Researcher: A loop arginine, paired with a nanobody aspartate, stands out at this site on a helix-turn-helix protein from Microbacteriaceae.

The target is: MPRTERALPVDGAPDPWPDVPSEDRLTEIARQFVLRLRDEIGDRSVRSVAAEAGLNHMTVLNVLAGRAWPDLATIGRLELALNADLYTSHSVRDN

The starting nanobody is: QVQLVESGGGLVQAGGSLRLSCAASGRTSDLYEMGWFRRAPGKEREFVATIEVYSTSTFYTDSVKGRFTISRDHAKNTVSLQMNSLRPEDTAVYYCAAQDITSDDDDFSGADYWGQGTRVTVSA

Structure prediction before any mutation:
Amino acid sequence: MPRTERALPVDGAPDPWPDVPSEDRLTEIARQFVLRLRDEIGDRSVRSVAAEAGLNHMTVLNVLAGRAWPDLATIGRLELALNADLYTSHSVRDN
Amino acid sequence: QVQLVESGGGLVQAGGSLRLSCAASGRTSDLYEMGWFRRAPGKEREFVATIEVYSTSTFYTDSVKGRFTISRDHAKNTVSLQMNSLRPEDTAVYYCAAQDITSDDDDFSGADYWGQGTRVTVSA
């Protein structure tokens, strides 16, 4: 049985990515990650941050552009390189 | 597809200022770098300035450092070039350019999208 292709983060949010909130909660997790990543990169080049994290430049660009879901290793490498908490969950618990 | 439209060109005296603007429309979510090139009469097109879409990193050719400032308004998908202390040698057609993450050609010497250009003339 062929697997259904997973929707990309950019496809789950209104234009322009990543500036407009999505009503899809999973997409919002990715969008918030991208916003924090962009803010922590700051005035450094994406290429230099990727190199410091041990990642290909395009890997980081695809995450930023919402064309990939980052795996845990990618998240960890970026957080260590930037010395920052990028994957910071909002509360997902029903209270 | 992305379309780039420049505005803000014109005639200015040496020492004056101009602000160029470039509006991007279409599928802009795949752009990761935008910038400006210029072509002076009788010369080849040359790089002027670039800004990354997903950071605030900028880079300028040496002849414009300290005089030109590139900036981007991500909410409006626009990039601007503030040109101060203009000199006659800044006279050129200025082109907006953008690089697409999905392009097969990631060679920085060429951009995936180009505007039609806006003319800047700096009189002595």
């Amino acid at each position: 049985m062929p697997r259904t292709e997973r929707a990309l983060p950019v496809d789950g949010a209104p234009d322009p990515w990543p500036d407009v909130p999505s009503e899809d909660r999973l997409t919002e997790i990715a969008r918030q990650f991208v916003l924090r990543l962009r803010d922590e990169i700051g005035d450094r080049s994406v290429r230099s941050v990727a190199a410091e994290a041990g990642l290909n430049h395009m890997t980081v660009l695809n995450v930023l552009a919402g064309r990939a879901w980052p795996d845990l290793a990618t998240i960890g490498r970026l957080e260590l390189a930037l010395n920052a908490d990028l994957y910071t969950s909002h509360s997902v618990r029903d209270n | 597809q992305v379309q780039l439209v420049e505005s803000g060109g014109g005639l200015v005296q040496a020492g004056g200022s101009l602000r160029l603007s470039c509006a991007a429309s279409g599928r802009t979510s795949d752009l990761y770098e935008m910038g400006w090139f210029r072509r002076a009469p009788g010369k080849e097109r040359e790089f002027v300035a670039t800004i990354e879409v997903y950071s605030t990193s900028t880079f300028y050719t040496d002849s414009v450092k300290g005089r030109f400032t590139i900036s981007r308004d991500h909410a409006k998908n626009t990039v601007s070039l503030q040109m101060n202390s203009l000199r006659p040698e800044d006279t050129a057609v200025y082109y907006c350019a953008a690089q697409d993450i999905t392009s097969d050609d990631d060679d920085f010497s060429g951009a995936d999208y180009w505007g039609q250009g806006t003319r800047v003339t700096v009189s002595a």

Numbering each chain sequentially, how do they meet?

Modeller: The structures and binding effects are all computed, so they are plausible estimates rather than measurements. That arginine is target R67, and its partner is binder D30. The binder's CDR2 lies along target G42 to V46, while binder Y32, Y54 and I101 cover a helix from target M58 to A65. Framework H74 meets target D19.

Researcher: Take T56G, S57A, I101V and S109D. Binder T56 hydrogen-bonds to target G42 and D43, S57 touches target S45, I101 covers target M58, L61 and N62, and S109 has no steady partner. Do we lose affinity?

Modeller: Yes, predicted affinity falls sharply, and no reliable pose emerges. Glycine may loosen CDR2, though the four changes share the blame.

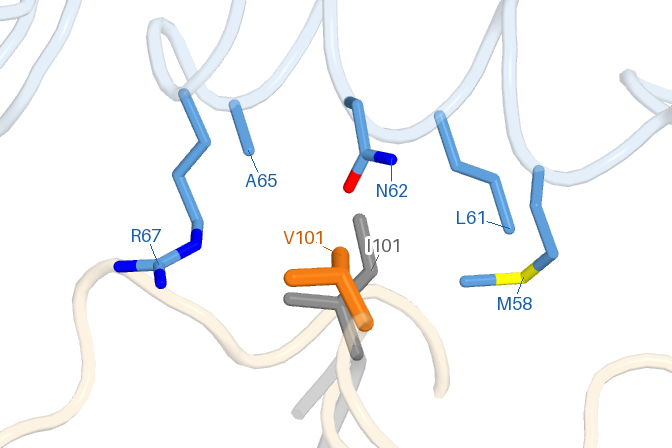
I101V beside target M58, L61 and N62, with the old side chain gray, the new one orange and target residues blue. Here and below, any dashes link polar atoms that lie close in one sampled model; the text counts only contacts that most of the models share.

Researcher: Binder Y54 rests on target L64 and A65, and S57 on target S45, while D105 and D106 lack steady contacts. Is Y54F, S57A, D105N and D106Q a favourable or unfavourable combination?

Modeller: Favourable, by prediction, so this mutant becomes the incumbent that we build on. F54 and A57 keep those contacts, and Q106 reaches target M58 as binder I101 leaves it. Phenylalanine may suit the nonpolar patch, but no change is isolated.

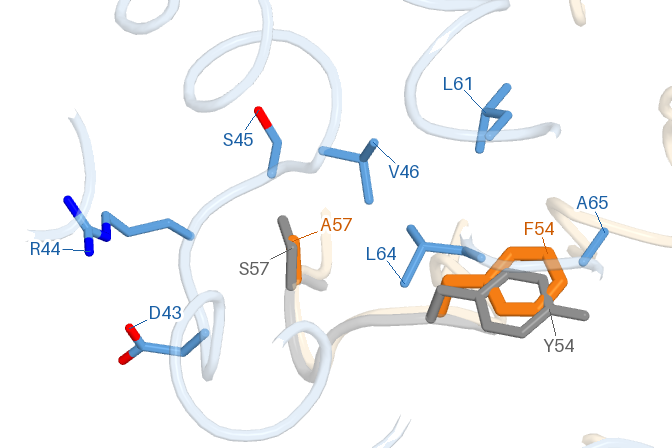
Y54F and S57A with target S45, L64 and A65.

Researcher: Consider F54Y, T56G, T102L and G110N. Binder F54 touches target L64 and A65, T56 holds target G42 and D43, T102 grazes target R67, and G110 has no steady partner. Would swapping the incumbent for this mutant improve our hit?

Modeller: No, a large predicted setback, with no dependable placement. Tyrosine is tolerated in the starting design, so suspicion leans toward T56G, which removes a hydrogen-bonding side chain.

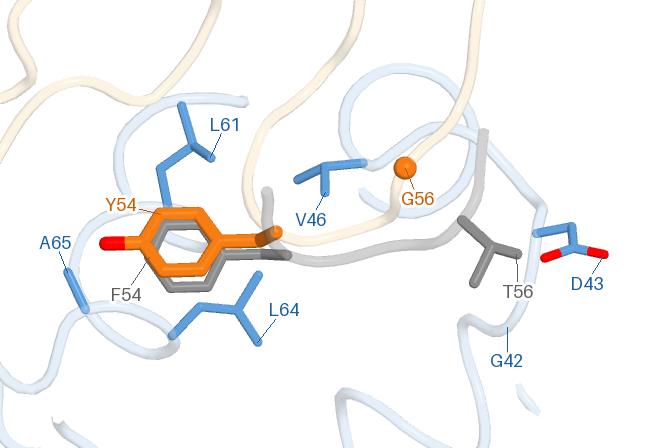
F54Y and T56G with target G42, D43, L64 and A65.

Researcher: Binder I101 now touches target L61 and N62, with T56 still on the target loop and T102 near target R67. After T56K, I101V and T102L, how well does it bind?

Modeller: Much less well, the prediction says, and its position is uncertain. Losing threonine's hydrogen bonding at 56 may contribute.

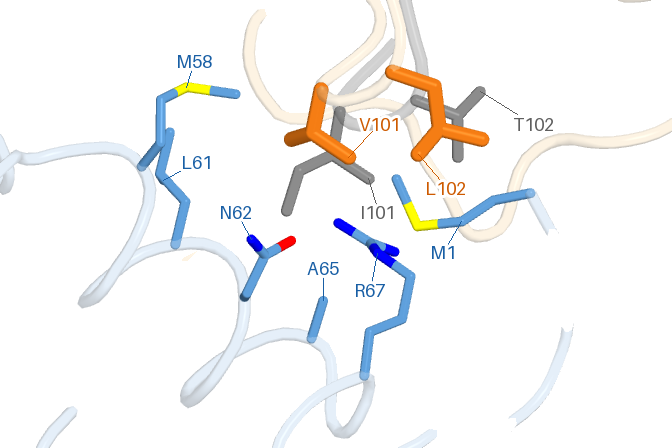
I101V and T102L with target L61, N62 and R67.

Researcher: T56K, T102L and N105D replace the same two threonines, plus an asparagine without steady contacts. Do they render the binder less effective?

Modeller: Yes, less effective as modelled. K56 keeps the backbone-to-backbone bond with target G42 and leans on target G42 and D43, but threonine's other hydrogen bonds vanish, which plausibly explains the cost. L102 only brushes target R67, and D105 stays unengaged.

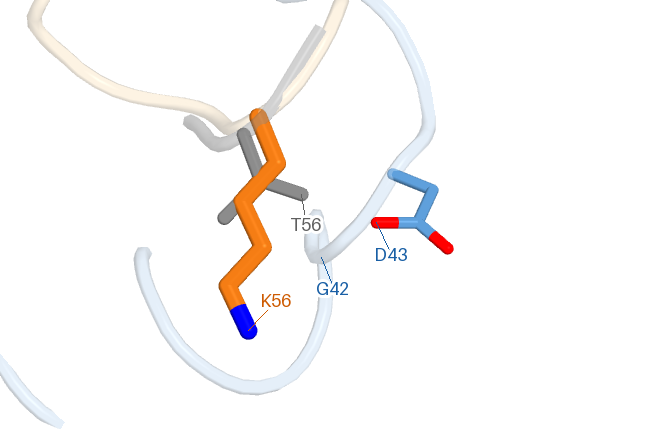
T56K beside target G42 and D43.

Researcher: T56K and I101V again alter the contacts with the target's loop and helix, while D104E changes a residue with no steady partner. If we make all three, do we lose affinity?

Modeller: Yes, computed affinity drops steeply, without a trustworthy pose. Both mutants combining T56K and I101V fare this badly, so perhaps trimming the helix contact matters when the loop grip is weakened.

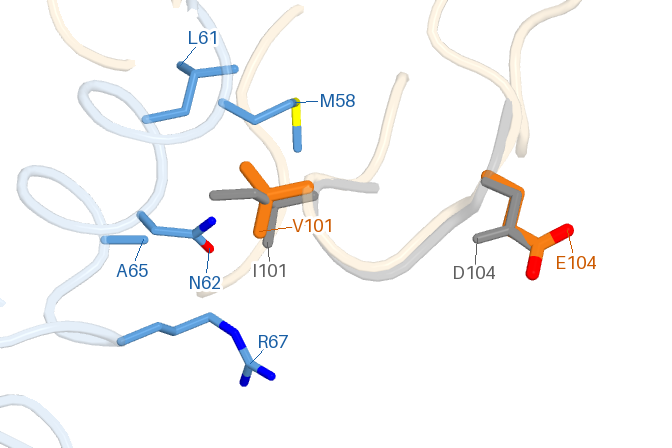
I101V and D104E with target M58, L61 and N62.

Researcher: Binder E52 lies against target S45 and V46, hydrogen-bonding to the latter's backbone. A57 touches target S45, and I101 target L61 and N62. Are E52D, A57N and I101L together favourable or unfavourable?

Modeller: Strongly unfavourable in the prediction, which settles on no pose. Aspartate keeps the charge but, one carbon shorter, may not reach that backbone.

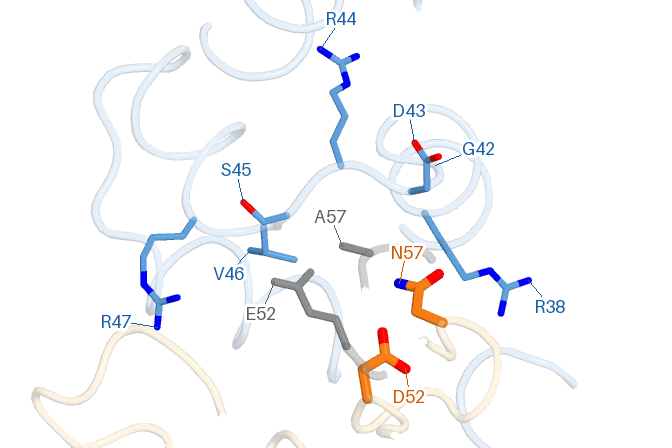
E52D and A57N with target R44, S45 and V46.

Researcher: E52D, F54L and I101F alter that same backbone bond and the packing on target L61, N62, L64 and A65. Would this mutant improve on the incumbent?

Modeller: No, a major setback is expected, with the docking unresolved. Besides shortening the acid, it reshapes two hydrophobic contacts, and any of these could spoil the fit.

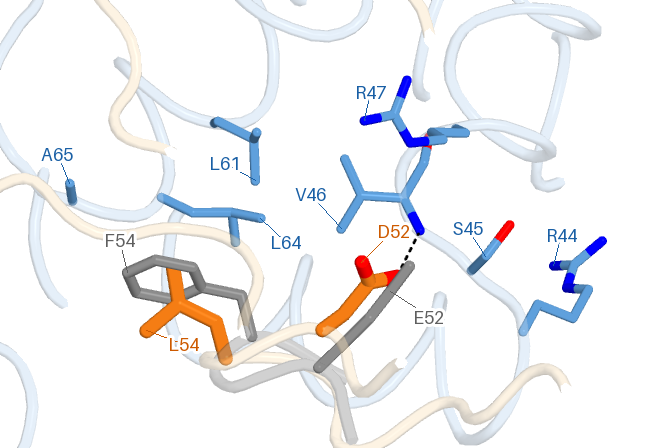
E52D and F54L with target V46, L64 and A65.

Researcher: Binder E52 holds target V46, I101 meets target L61 and N62, and Q106 touches target M58. After E52Y, I101Y and Q106M, how well does it bind?

Modeller: Probably far less well, as no convincing complex is predicted. Two bulky rings may crowd the interface, and the carboxylate is gone.

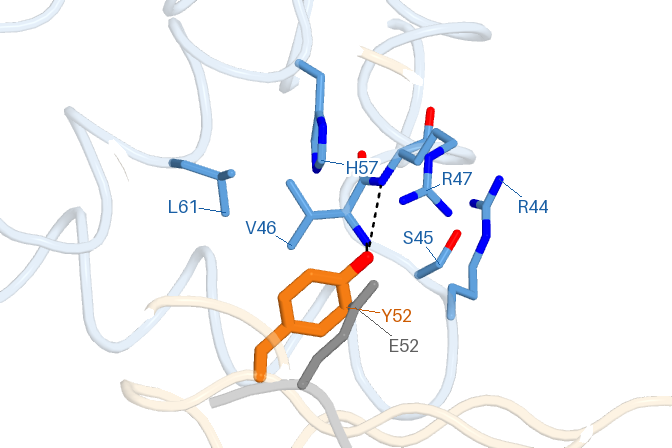
E52Y with target S45, V46 and R47.

Researcher: Binder D30 pairs with target R67, E52 and S55 bond to the backbone of target V46 and R44, and I101 sits on the helix. Do D30L, E52A, S55T and I101M make the binder less effective?

Modeller: Yes, far less effective by prediction, with no credible pose. Leucine cannot form the salt bridge, nor alanine a side-chain hydrogen bond, so two anchors probably go together.

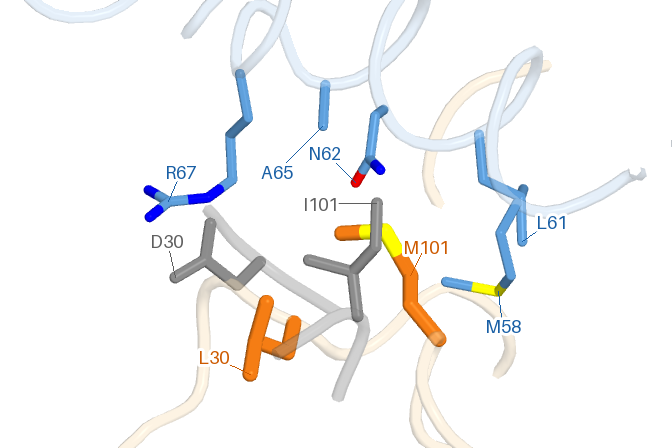
I101M and D30L with target L61, N62 and R67.

Researcher: Binder S55 bonds to target R44, A57 touches target S45, and I101 covers target L61 and N62. If we make S55W, A57S and I101D, do we lose affinity?

Modeller: Yes, modelled affinity falls heavily, leaving the placement uncertain. Tryptophan may be too large for serine's spot, and aspartate would put a charge against a leucine.

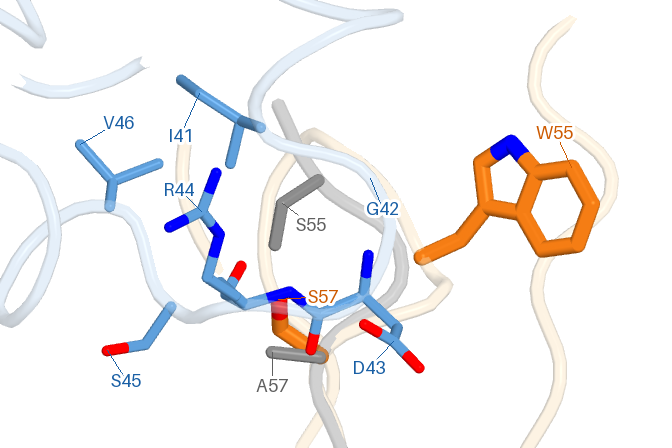
S55W and A57S, laid onto the earlier design's pose, with target D43, R44 and S45.

Researcher: E52H, S55V and T102L replace the backbone partners of target V46 and R44, and a faint contact with target R67. Favourable or unfavourable?

Modeller: Very unfavourable, as computed, and no firm pose results. Valine lacks serine's hydroxyl and histidine differs from glutamate in shape and charge, so both hydrogen bonds may fail.

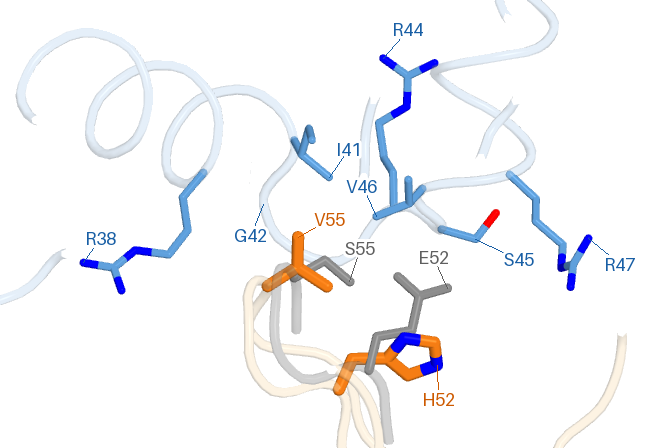
S55V and E52H with target R44, S45 and V46.

Researcher: Consider Q99M, I101V and G110N. Of these binder positions, only I101 steadily touches the target, at L61 and N62. Would swapping to this mutant improve our hit?

Modeller: Yes, a predicted improvement, and all three changes carry forward. V101 keeps both contacts, while M99 and N110 make no steady ones. Binder T102 settles against target R67, although binder R27 brings a like charge close to it. These contacts do not clearly explain the gain, but valine at 101 is evidently acceptable here, with T56 intact.

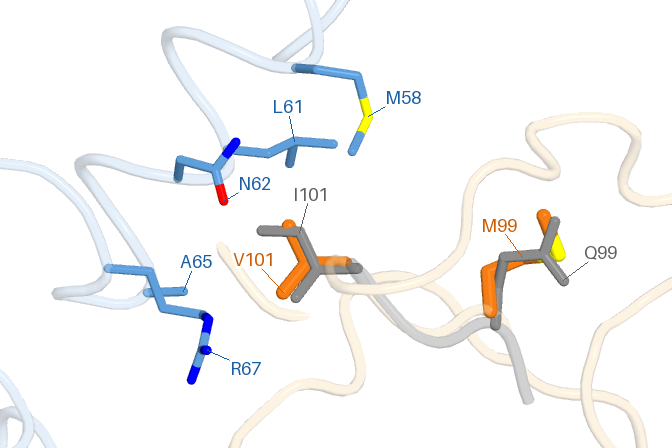
I101V and Q99M with target L61, N62 and R67.

Researcher: In this incumbent, binder E33 forms a salt bridge with target R47, F59 touches target S45, and D104 has no steady partner. After E33Q, F59L and D104E, how well does it bind?

Modeller: Probably better, according to the prediction, making it the incumbent. None of the new residues holds a steady contact, and packing is lost between binder F54 and target L61 and between binder H74 and target D19. The contacts leave this gain unexplained.

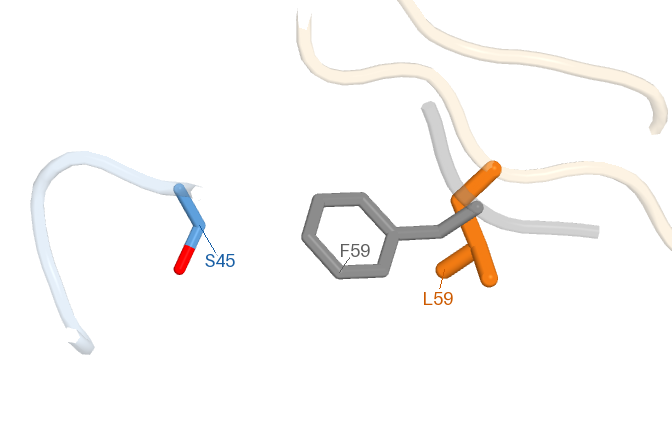
F59L beside target S45.

Researcher: Binder Y32 touches target L61, and A57 target S45. Q106 hydrogen-bonds to target R47 and rests on target M58. Do Y32S, A57N and Q106D render the binder less effective?

Modeller: Yes, it is predicted to be less effective. S32 still touches target L61, while N57 bonds to the backbone of target D43 and meets target R44 and S45. D106 forms a salt bridge with target R47 but leaves M58, and binder V101 shifts from target N62 to A65. Lost packing may outweigh the new polar contacts.

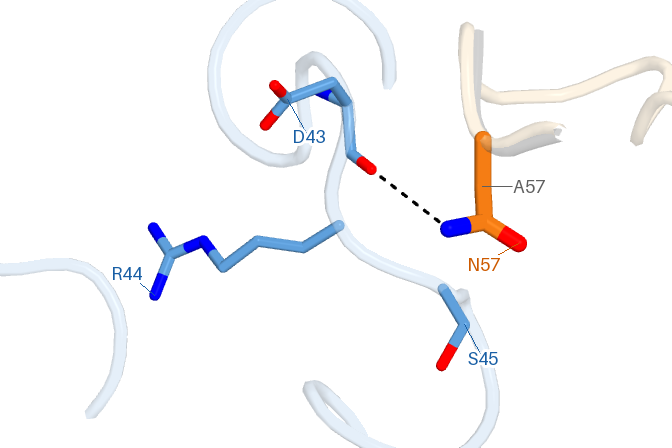
A57N with target D43, R44 and S45.

Researcher: If we make Y32S, A57S and Q106D, changing those same contacts of the incumbent, do we lose affinity?

Modeller: Yes, expected affinity falls a long way. S32 and S57 still touch target L61 and S45, D106 again pairs with target R47, and the packing on target M58 and N62 goes. Only position 57 differs from the previous mutant, so asparagine's extra loop contacts probably cushion the loss in that background.

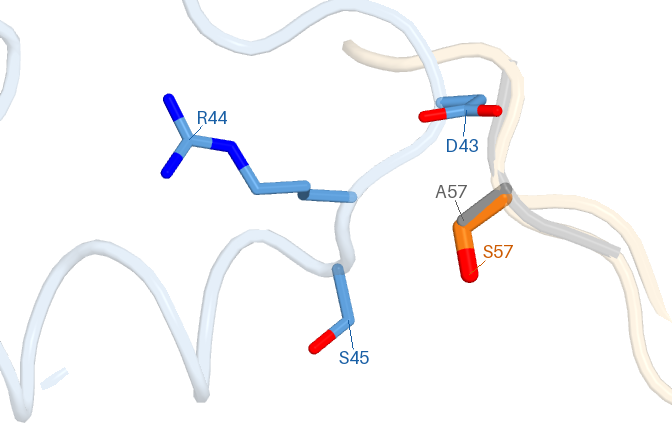
A57S with target D43, R44 and S45.

Researcher: Binder S29 skims target V10 and A65, E52 bonds to target V46, and T102 rests on target R67. Are S29N, E52D and T102D favourable or unfavourable?

Modeller: Markedly unfavourable in the prediction, with no reliable complex. An acid near target R67 looks attractive, but the shortened side chain at 52 is again a suspect.

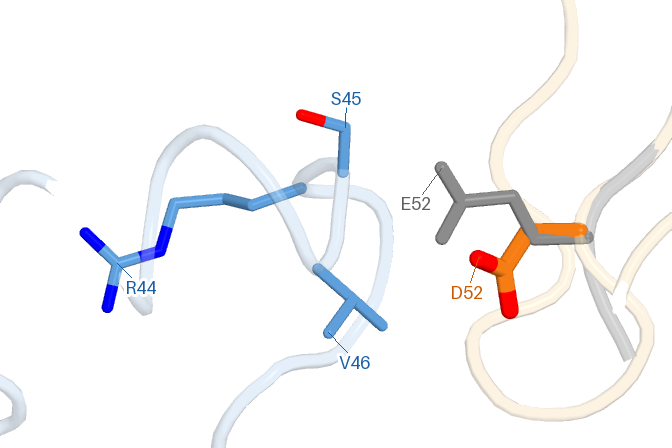
E52D, laid onto the earlier design's pose, with target R44, S45 and V46.

Researcher: E52R, S55N and T102V replace the partners of target V46, R44 and R67. Would this mutant be an improvement over the incumbent?

Modeller: No, a severe computed setback, with no clear binding position. Arginine reverses the charge at 52 beside an arginine-rich stretch and cannot accept a hydrogen bond as glutamate does, though the other changes may also hurt.

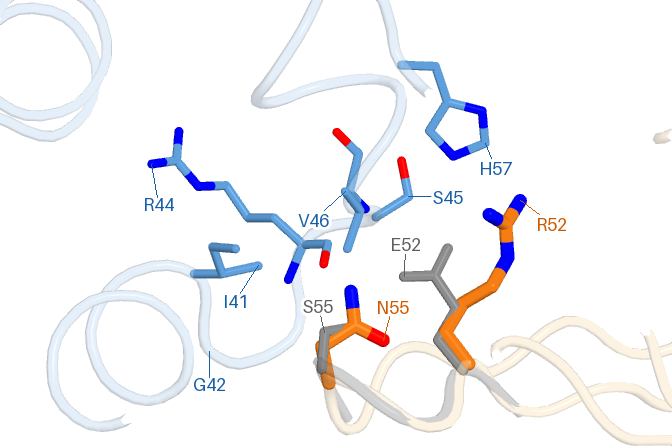
S55N and E52R, laid onto the earlier design's pose, with target R44, S45 and V46.

Researcher: Which design comes out best overall?

Modeller: The one carrying E33Q, Y54F, S57A, F59L, Q99M, I101V, D104E, D105N, D106Q and G110N. It is predicted to bind far better than the start, with moderate confidence in its interface.

Its sequence is: QVQLVESGGGLVQAGGSLRLSCAASGRTSDLYQMGWFRRAPGKEREFVATIEVFSTATLYTDSVKGRFTISRDHAKNTVSLQMNSLRPEDTAVYYCAAMDVTSENQDFSNADYWGQGTRVTVSA

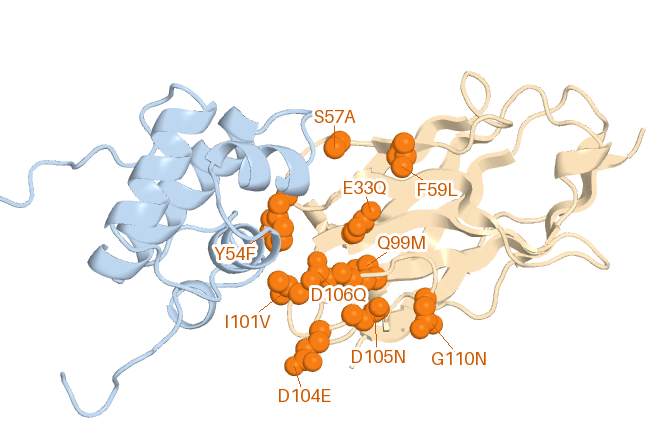
The final complex, with the target pale blue, the binder pale orange and side chains that differ from the start as orange spheres.

Researcher: What does this target want from a binder?

Modeller: The predictions favour a CDR2 that hydrogen-bonds to exposed target backbone: glutamate at 52 for target V46, serine at 55 for target R44, and threonine at 56 for target G42 and D43. Every mutant altering one of these fares worse, though always alongside other changes.

On the helix, they favour aromatic and compact nonpolar side chains: binder Y32 on target L61, F54 on target L64 and A65, and valine or isoleucine at 101 on target L61 and N62. Around these, a small A57 meets target S45, a neutral Q106 spans target R47 and M58, and D30 and T102 engage target R67. Framework H74 hydrogen-bonds to target W17 and D19.

They argue against shortening or replacing the acid at 52, enlarging 55, removing the hydroxyl at 56, or putting a ring or charge at 101. Nor do they reward giving up packing for a salt bridge to target R47.